# Editing a minibinder against an HPt domain from Nitrosopumilus

A methionine stands out on the helical surface of this target, an HPt domain-containing protein from Nitrosopumilus. Its flexible, nonpolar side chain belongs to a site that also includes a phenylalanine, several glutamates and the start of the chain. The binder is a 73-residue minibinder that faces this site with a helix and the strands beside it.

Target sequence: MSDEFLAVATREIGEDLAGLEAIFTICKNDRDVISNADNFQKHTHKIRGLAPMMGKASLGKISGSLDTLLKTVLPGNDVDGIFDLLSEILPFMKSLMADDACDFLAVEEKISKIQNVSN

Starting binder sequence: DPGKKQLVIYIFVYEDLKGERRVIDIERIAPRDTDIEENVRLLHRVFAKHAAKTSPAVAASLRLEALEIVPLN

Every structure and every effect on binding described here comes from computational prediction, not from measurement.

At the start, the binder's Tyr10, Arg28, Asn39 and Leu43 surround that methionine, the target's Met53. The binder's Tyr14, Ile24, Phe47, His50 and Ala51 gather around the target's Phe5. Edits always refer to binder positions, and each mutant is made from and compared with the template, the best design up to that point.

## I26V and N39D

With I26V and N39D together, predicted binding is stronger, and this mutant becomes the template. On the binder's second strand, Ile26 rests against the target's Leu6, whereas the shorter Val26 meets Phe5. In the binder's first helix, Asp39 lies against the target's Met53 just as Asn39 does.

The binder also settles differently. Its Tyr14 leaves Phe5 and hydrogen bonds to the target's Glu4, which Ile24 now touches too. Meanwhile the binder's Arg28 loses its hydrogen bond to the Met53 backbone, and Val46 loses the target's Ala9. A smaller side chain may let the strand sit more comfortably, but the two edits cannot be credited separately.

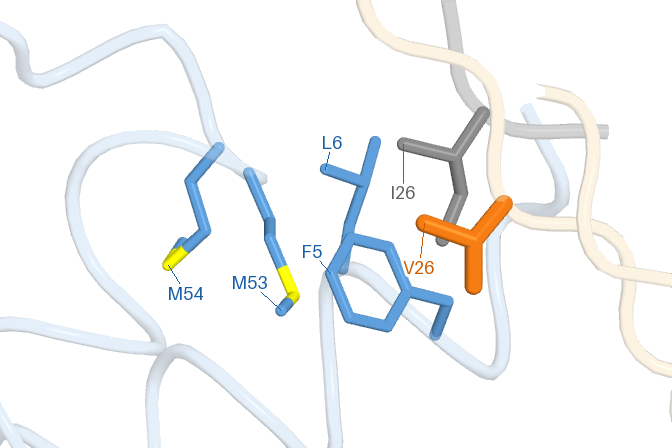
I26V is shown near the target's Phe5, Leu6, Met53 and Met54, with the old side chain in gray, the new one in orange and target residues in blue. The close-ups each come from a single predicted structure, whose polar contacts are dashed; the text counts only contacts that most of the models share.

## I24L

I24L is predicted to diminish binding, so the template stays. The binder's Ile24, on the second strand, touches both Glu4 and Phe5 of the target, while leucine reaches only Glu4. The binder's Phe47 also loses the target's Val8. Since the two side chains are isomers, shape is the likely cause: branching next to the backbone suits a strand and seems to put nonpolar surface where Phe5 can use it.

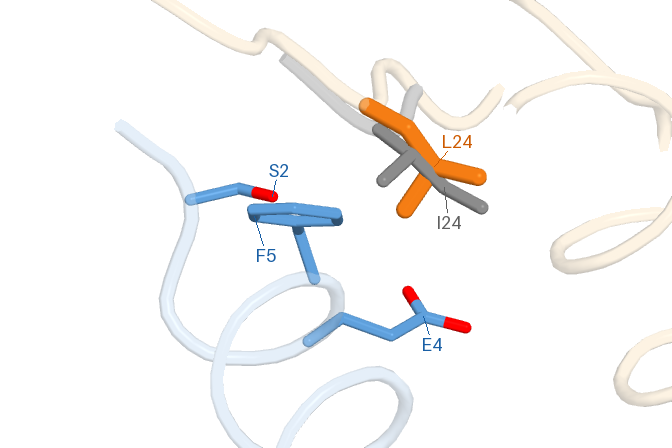
I24L is shown beside the target's Ser2, Glu4 and Phe5.

## V23A and K49E

Predicted affinity is lower for V23A with K49E, and neither is kept. Binder position 23, on the second strand, only grazes the target's Glu4 as valine or alanine. The binder's helical Lys49 forms salt bridges with the target's Glu12 and Glu15, despite lying near the target's positive Lys46. Glutamate removes those bridges and brings a negative charge up to Glu12, and the binder's Lys53 loses its own bridge to Glu15. Charge reversal is the likelier cause, though V23A may contribute.

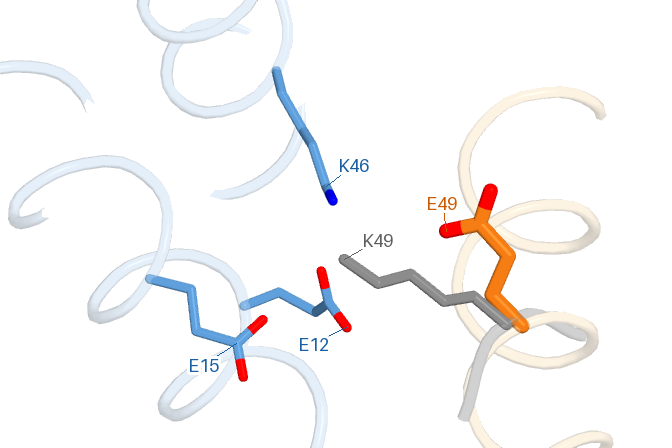
K49E is shown with the target's Glu12, Glu15 and Lys46.

## E27L and V46Y

The predicted effect of E27L with V46Y is strongly negative, and the template is unchanged. In the template, the binder's Glu27 brushes the target's Met1 and Met53 from the second strand, while its helical Val46 nestles against the target's Glu12 and Leu50. The mutant cannot be placed reliably on the target, so it has no contacts to interpret. Tyrosine may be too large for the space valine fills, but E27L could also be responsible.

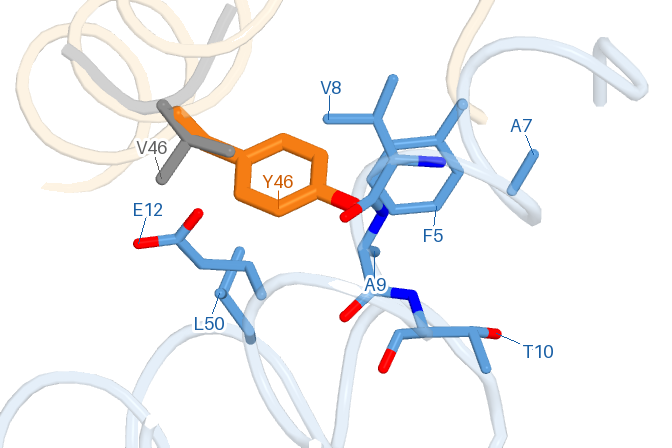
V46Y, with the mutant laid onto the template's pose, is shown among target residues including Phe5, Val8, Ala9, Glu12 and Leu50.

## D25P and R28K

D25P and R28K give weaker predicted binding and are set aside. The binder's Asp25 ties the second strand to the start of the target chain, hydrogen bonding to the backbone of Met1 and Ser2 and using its own backbone to engage Ser2. Proline has neither a backbone NH nor a polar side chain, and it only skims the target's Ser2 and Leu6.

The binder's Lys28 reaches the target's Pro52 as well as Met53. The whole binder moves, with Tyr14 returning from Glu4 to Phe5, Val46 regaining Ala9, and His50 bonding to Glu4. These gains apparently do not make up for the lost bonds at position 25, although the lysine's share is unknown.

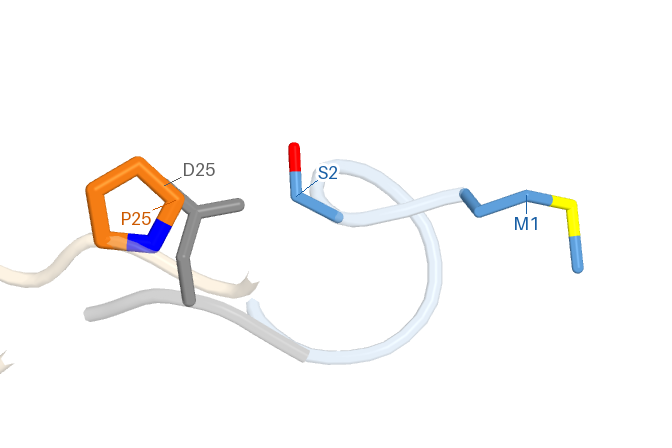
D25P is shown next to the target's Met1 and Ser2.

## D25Q and E38S

Combining D25Q with E38S is predicted to be harmful, so the template stands. Glutamine at binder position 25 preserves the backbone's bonds to the target's Ser2 but loses those made by the aspartate side chain. In the binder's helix, Glu38 has only slight contact with the target's His45, and serine has no consistent partner. The bridge from the binder's Lys53 to the target's Glu15 also disappears. The result suggests that the aspartate itself matters, without isolating it.

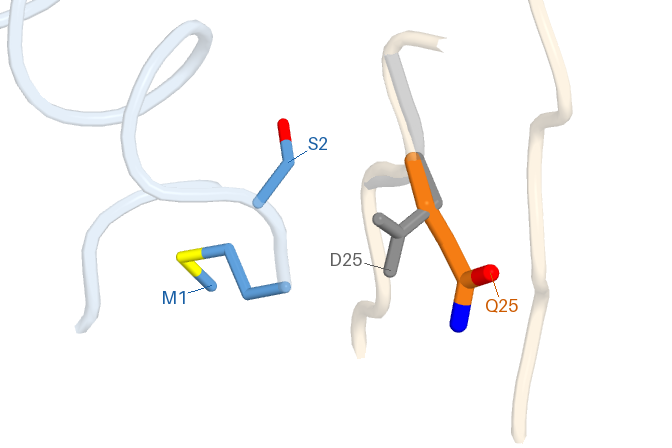
D25Q is shown alongside the target's Met1 and Ser2.

## V46I and E68N

V46I with E68N is predicted to boost binding, and both edits enter the template. The binder's Ile46 keeps valine's contacts with the target's Glu12 and Leu50 and extends to Val8. Position 68, on the binder's third strand, has no lasting contact with the target before or after. Elsewhere, the binder's Glu38 gains a hydrogen bond to the target's His45, while its Lys53 loses the bridge to Glu15. Better filling of a nonpolar space by one added carbon is a plausible explanation, but an indirect effect of E68N remains possible.

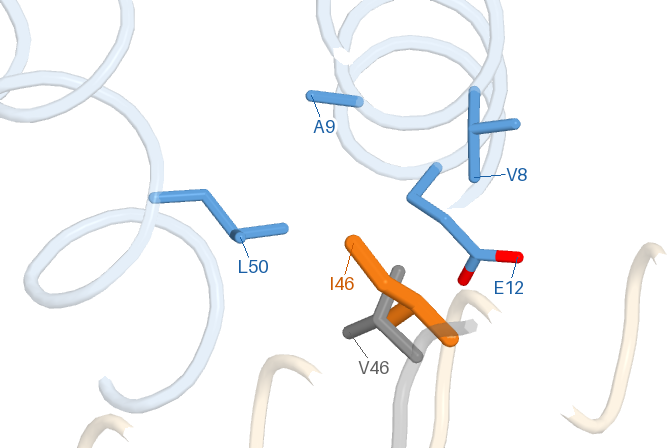
V46I is shown among the target's Val8, Ala9, Glu12 and Leu50.

## K49Q

For K49Q, predicted affinity is lower, and the lysine stays. Glutamine at binder position 49 forms neither salt bridge, to the target's Glu12 or Glu15, and retains only a faint contact with Glu12. It introduces no repulsion, so this single edit suggests that the positive charge is useful in itself. That agrees with the earlier mutant containing K49E.

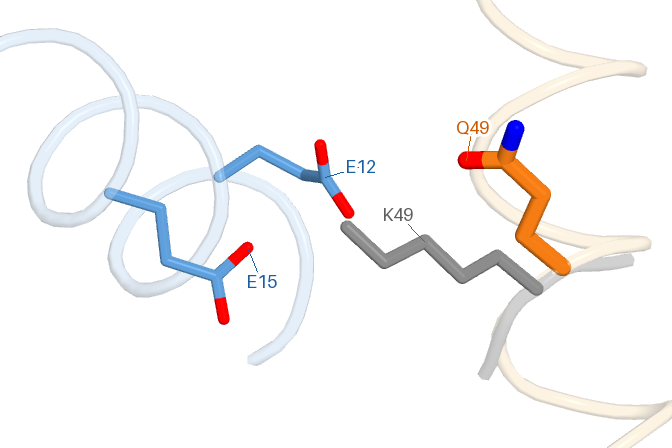
K49Q is shown with the target's Glu12 and Glu15.

## E27R and F47M

Predicted binding is much weaker with E27R and F47M, which are both dropped. In this template the binder's Glu27 hydrogen bonds to the backbone of the target's Met1, whereas arginine only brushes Met1 and Met53. The binder's helical Phe47 lies against the target's Phe5 and Val8, and methionine scarcely reaches either. A flexible chain is probably a poor substitute for a broad ring here, but either loss could account for much of the effect.

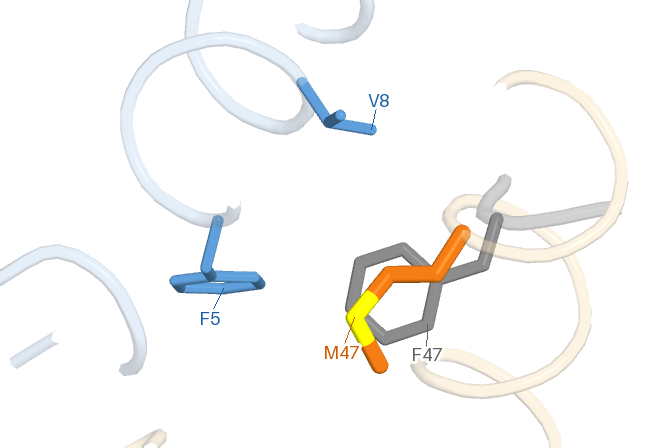
F47M is shown facing the target's Phe5 and Val8.

## R28Y

R28Y is predicted to be helpful and is carried into the template. At this position on the binder's second strand, arginine touches the target's Met53, while tyrosine covers both Met53 and Pro52. Aromatic rings pair well with proline rings and methionine side chains, which probably explains the gain. The earlier Lys28 also reaches Pro52, but it offers no flat face, and its effect is entangled with D25P.

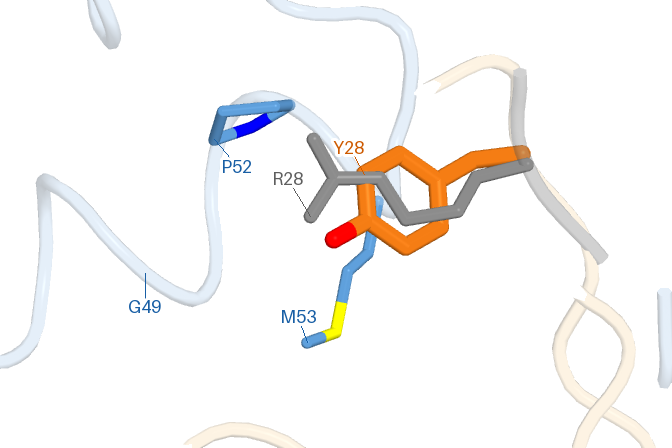
R28Y is shown near the target's Gly49, Pro52 and Met53.

## V26Y and H50W

V26Y with H50W is predicted to diminish binding sharply, leaving the template as it is. The binder's Val26 now touches both Phe5 and Met53 of the target, and its helical His50 rests on the target's Val8. The mutant has no dependable bound arrangement. Both edits add bulk at occupied parts of the interface, so crowding is a reasonable guess, though it cannot be assigned to either one.

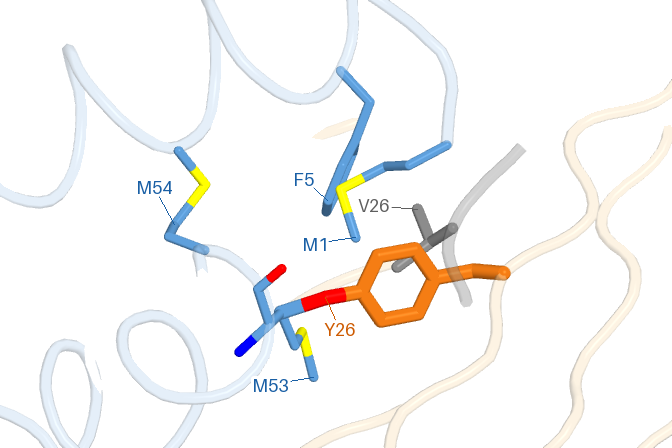
V26Y is shown with the target's Met1, Phe5, Met53 and Met54.

## K53Y

K53Y is predicted to be harmless, with essentially no change in binding, and the template keeps its lysine. The binder's Lys53, in the first helix, sits near another positive residue, the target's Arg11. Tyrosine removes that pairing but makes only glancing contact with Arg11. The position seems too peripheral for either interaction to matter much.

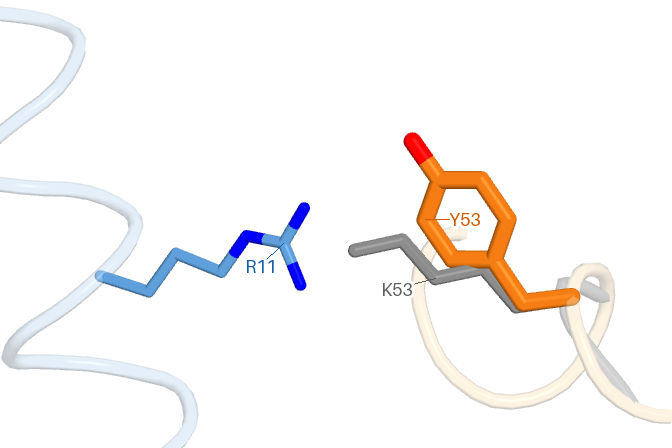
K53Y is shown beside the target's Arg11.

## Y28I

Predicted affinity is far lower with Y28I, so tyrosine is retained. Isoleucine at binder position 28 still touches the target's Met53 but no longer reaches Pro52. The binder's Val26 loses Met53 too, while its Ile46 picks up the target's Ala9. Being hydrophobic is apparently not enough: the position seems to need reach, which arginine has, and to do best with the broad face that tyrosine adds.

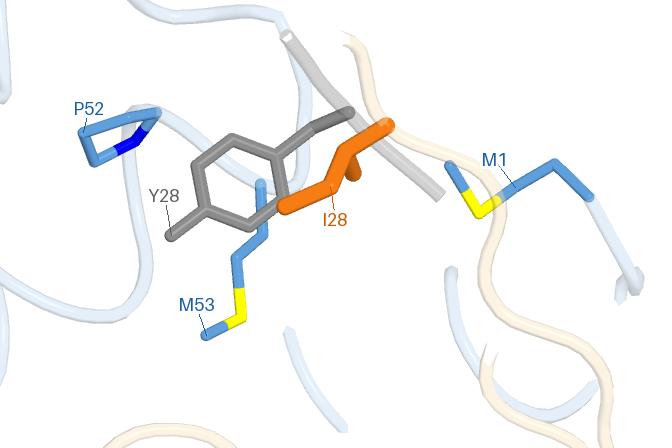
Y28I is shown near the target's Met1, Pro52 and Met53.

## D25E and V26I

The predicted effect of D25E with V26I is negative, and neither is adopted. The binder's Glu25 keeps the backbone bonds to the target's Ser2 but loses aspartate's side-chain bonds to Met1 and Ser2. Ile26 touches the target's Phe5 and Met53 just as valine does, and the binder's Lys49 lies less closely against the target's Glu12. Because glutamate preserves the charge, the aspartate's shorter length may be what counts, although the bulkier isoleucine could also carry a cost.

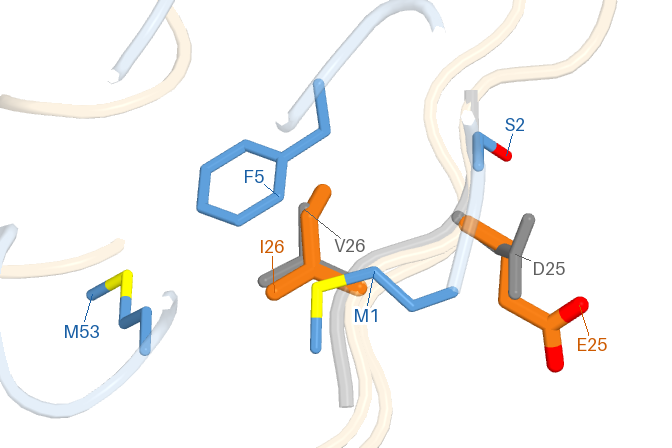
D25E and V26I are shown with the target's Met1, Ser2, Phe5 and Met53.

## D25S and I46H

D25S with I46H makes predicted binding weaker, and the template again stands. The binder adopts another position on the target, where its Ser25 has no stable partner. Its His46 abandons the target's Val8, Glu12 and Leu50, instead bonding to the backbone of Ala18 and touching Glu21 and Ala22. Removing a polar anchor and a nonpolar contact together probably undermines the original fit, so the new contacts say little about what histidine would do at the original site.

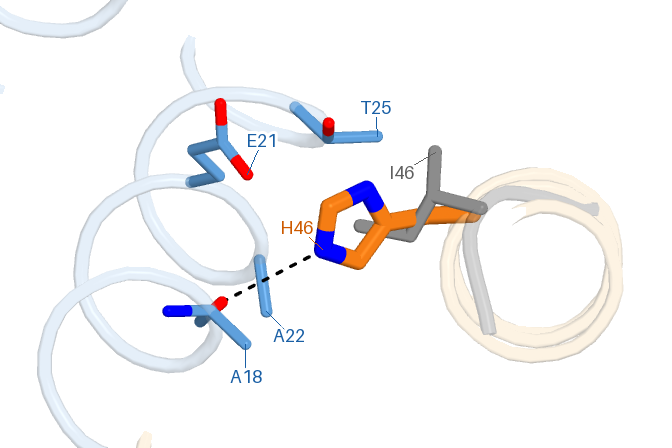
I46H, with the template laid onto the mutant's pose, is shown near the target's Ala18, Glu21, Ala22 and Thr25.

## L43R and K53Y

L43R with K53Y is predicted to be very harmful, and the pair is discarded. The binder's helical Leu43 lies against the target's Phe5 and Met53, while its Lys53 is out near the target's Arg11. No trustworthy complex is predicted for the mutant. Since K53Y alone makes essentially no difference, L43R is the likely cause, presumably because it forces a long, charged side chain into a nonpolar contact.

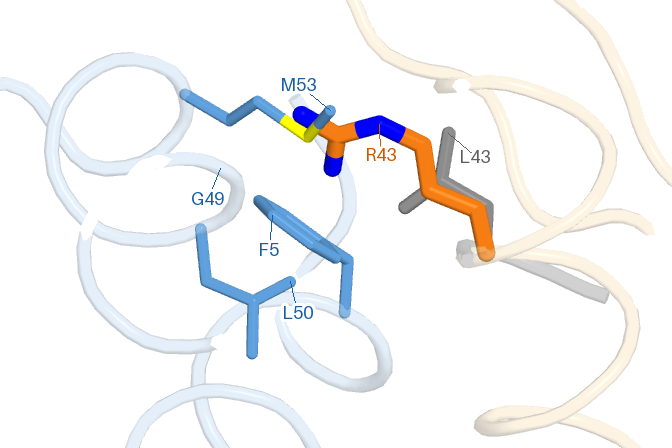
L43R, with the mutant laid onto the template's pose, is shown among the target's Phe5, Gly49, Leu50 and Met53.

## The resulting design

The best design overall carries I26V, R28Y, N39D, V46I and E68N. Its predicted binding is much stronger than that of the starting binder, and its interface is modelled with confidence.

Final binder sequence: DPGKKQLVIYIFVYEDLKGERRVIDVEYIAPRDTDIEEDVRLLHRIFAKHAAKTSPAVAASLRLEALNIVPLN

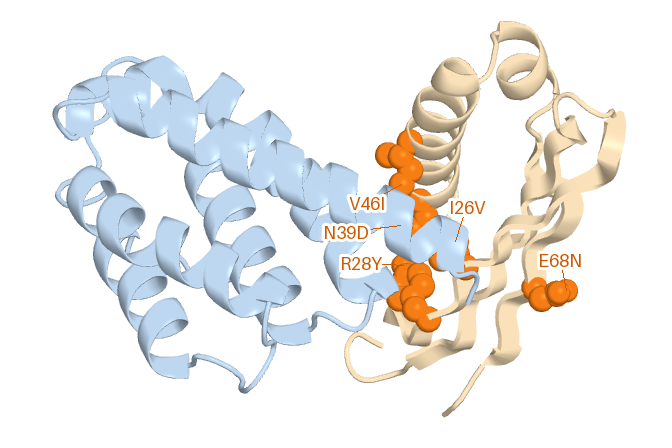
The whole final complex is shown with the target in pale blue, the binder in pale orange and the side chains that differ from the start as orange spheres.

## What this target wants from a binder

The predictions favor closely fitted nonpolar side chains over the target's Phe5, Val8, Leu50, Pro52 and Met53. The clearest evidence is for tyrosine at binder position 28, spanning Pro52 and Met53, and isoleucine at 24, against Phe5. Leucine at 43 is also well supported, and Leu42 covers the target's Gly49 and Leu50, though it is untested. Valine at 26, isoleucine at 46 and phenylalanine at 47 complete this surface, with support only from paired edits.

Around that core, the predictions favor a positive side chain at binder position 49, facing the target's Glu12 and Glu15. They also appear to favor aspartate at 25, with its backbone free to bond to the target's Ser2, and glutamate at 27 beside Met1, although neither is ever changed alone. Binder position 53 accepts lysine or tyrosine.

The changes to avoid are a short branched residue at binder position 28, leucine at 24, loss of the positive charge at 49 and arginine at 43. Large rings at 26, 46 and 50 also look risky, since every mutant introducing one has weaker predicted binding, though always in the company of another edit.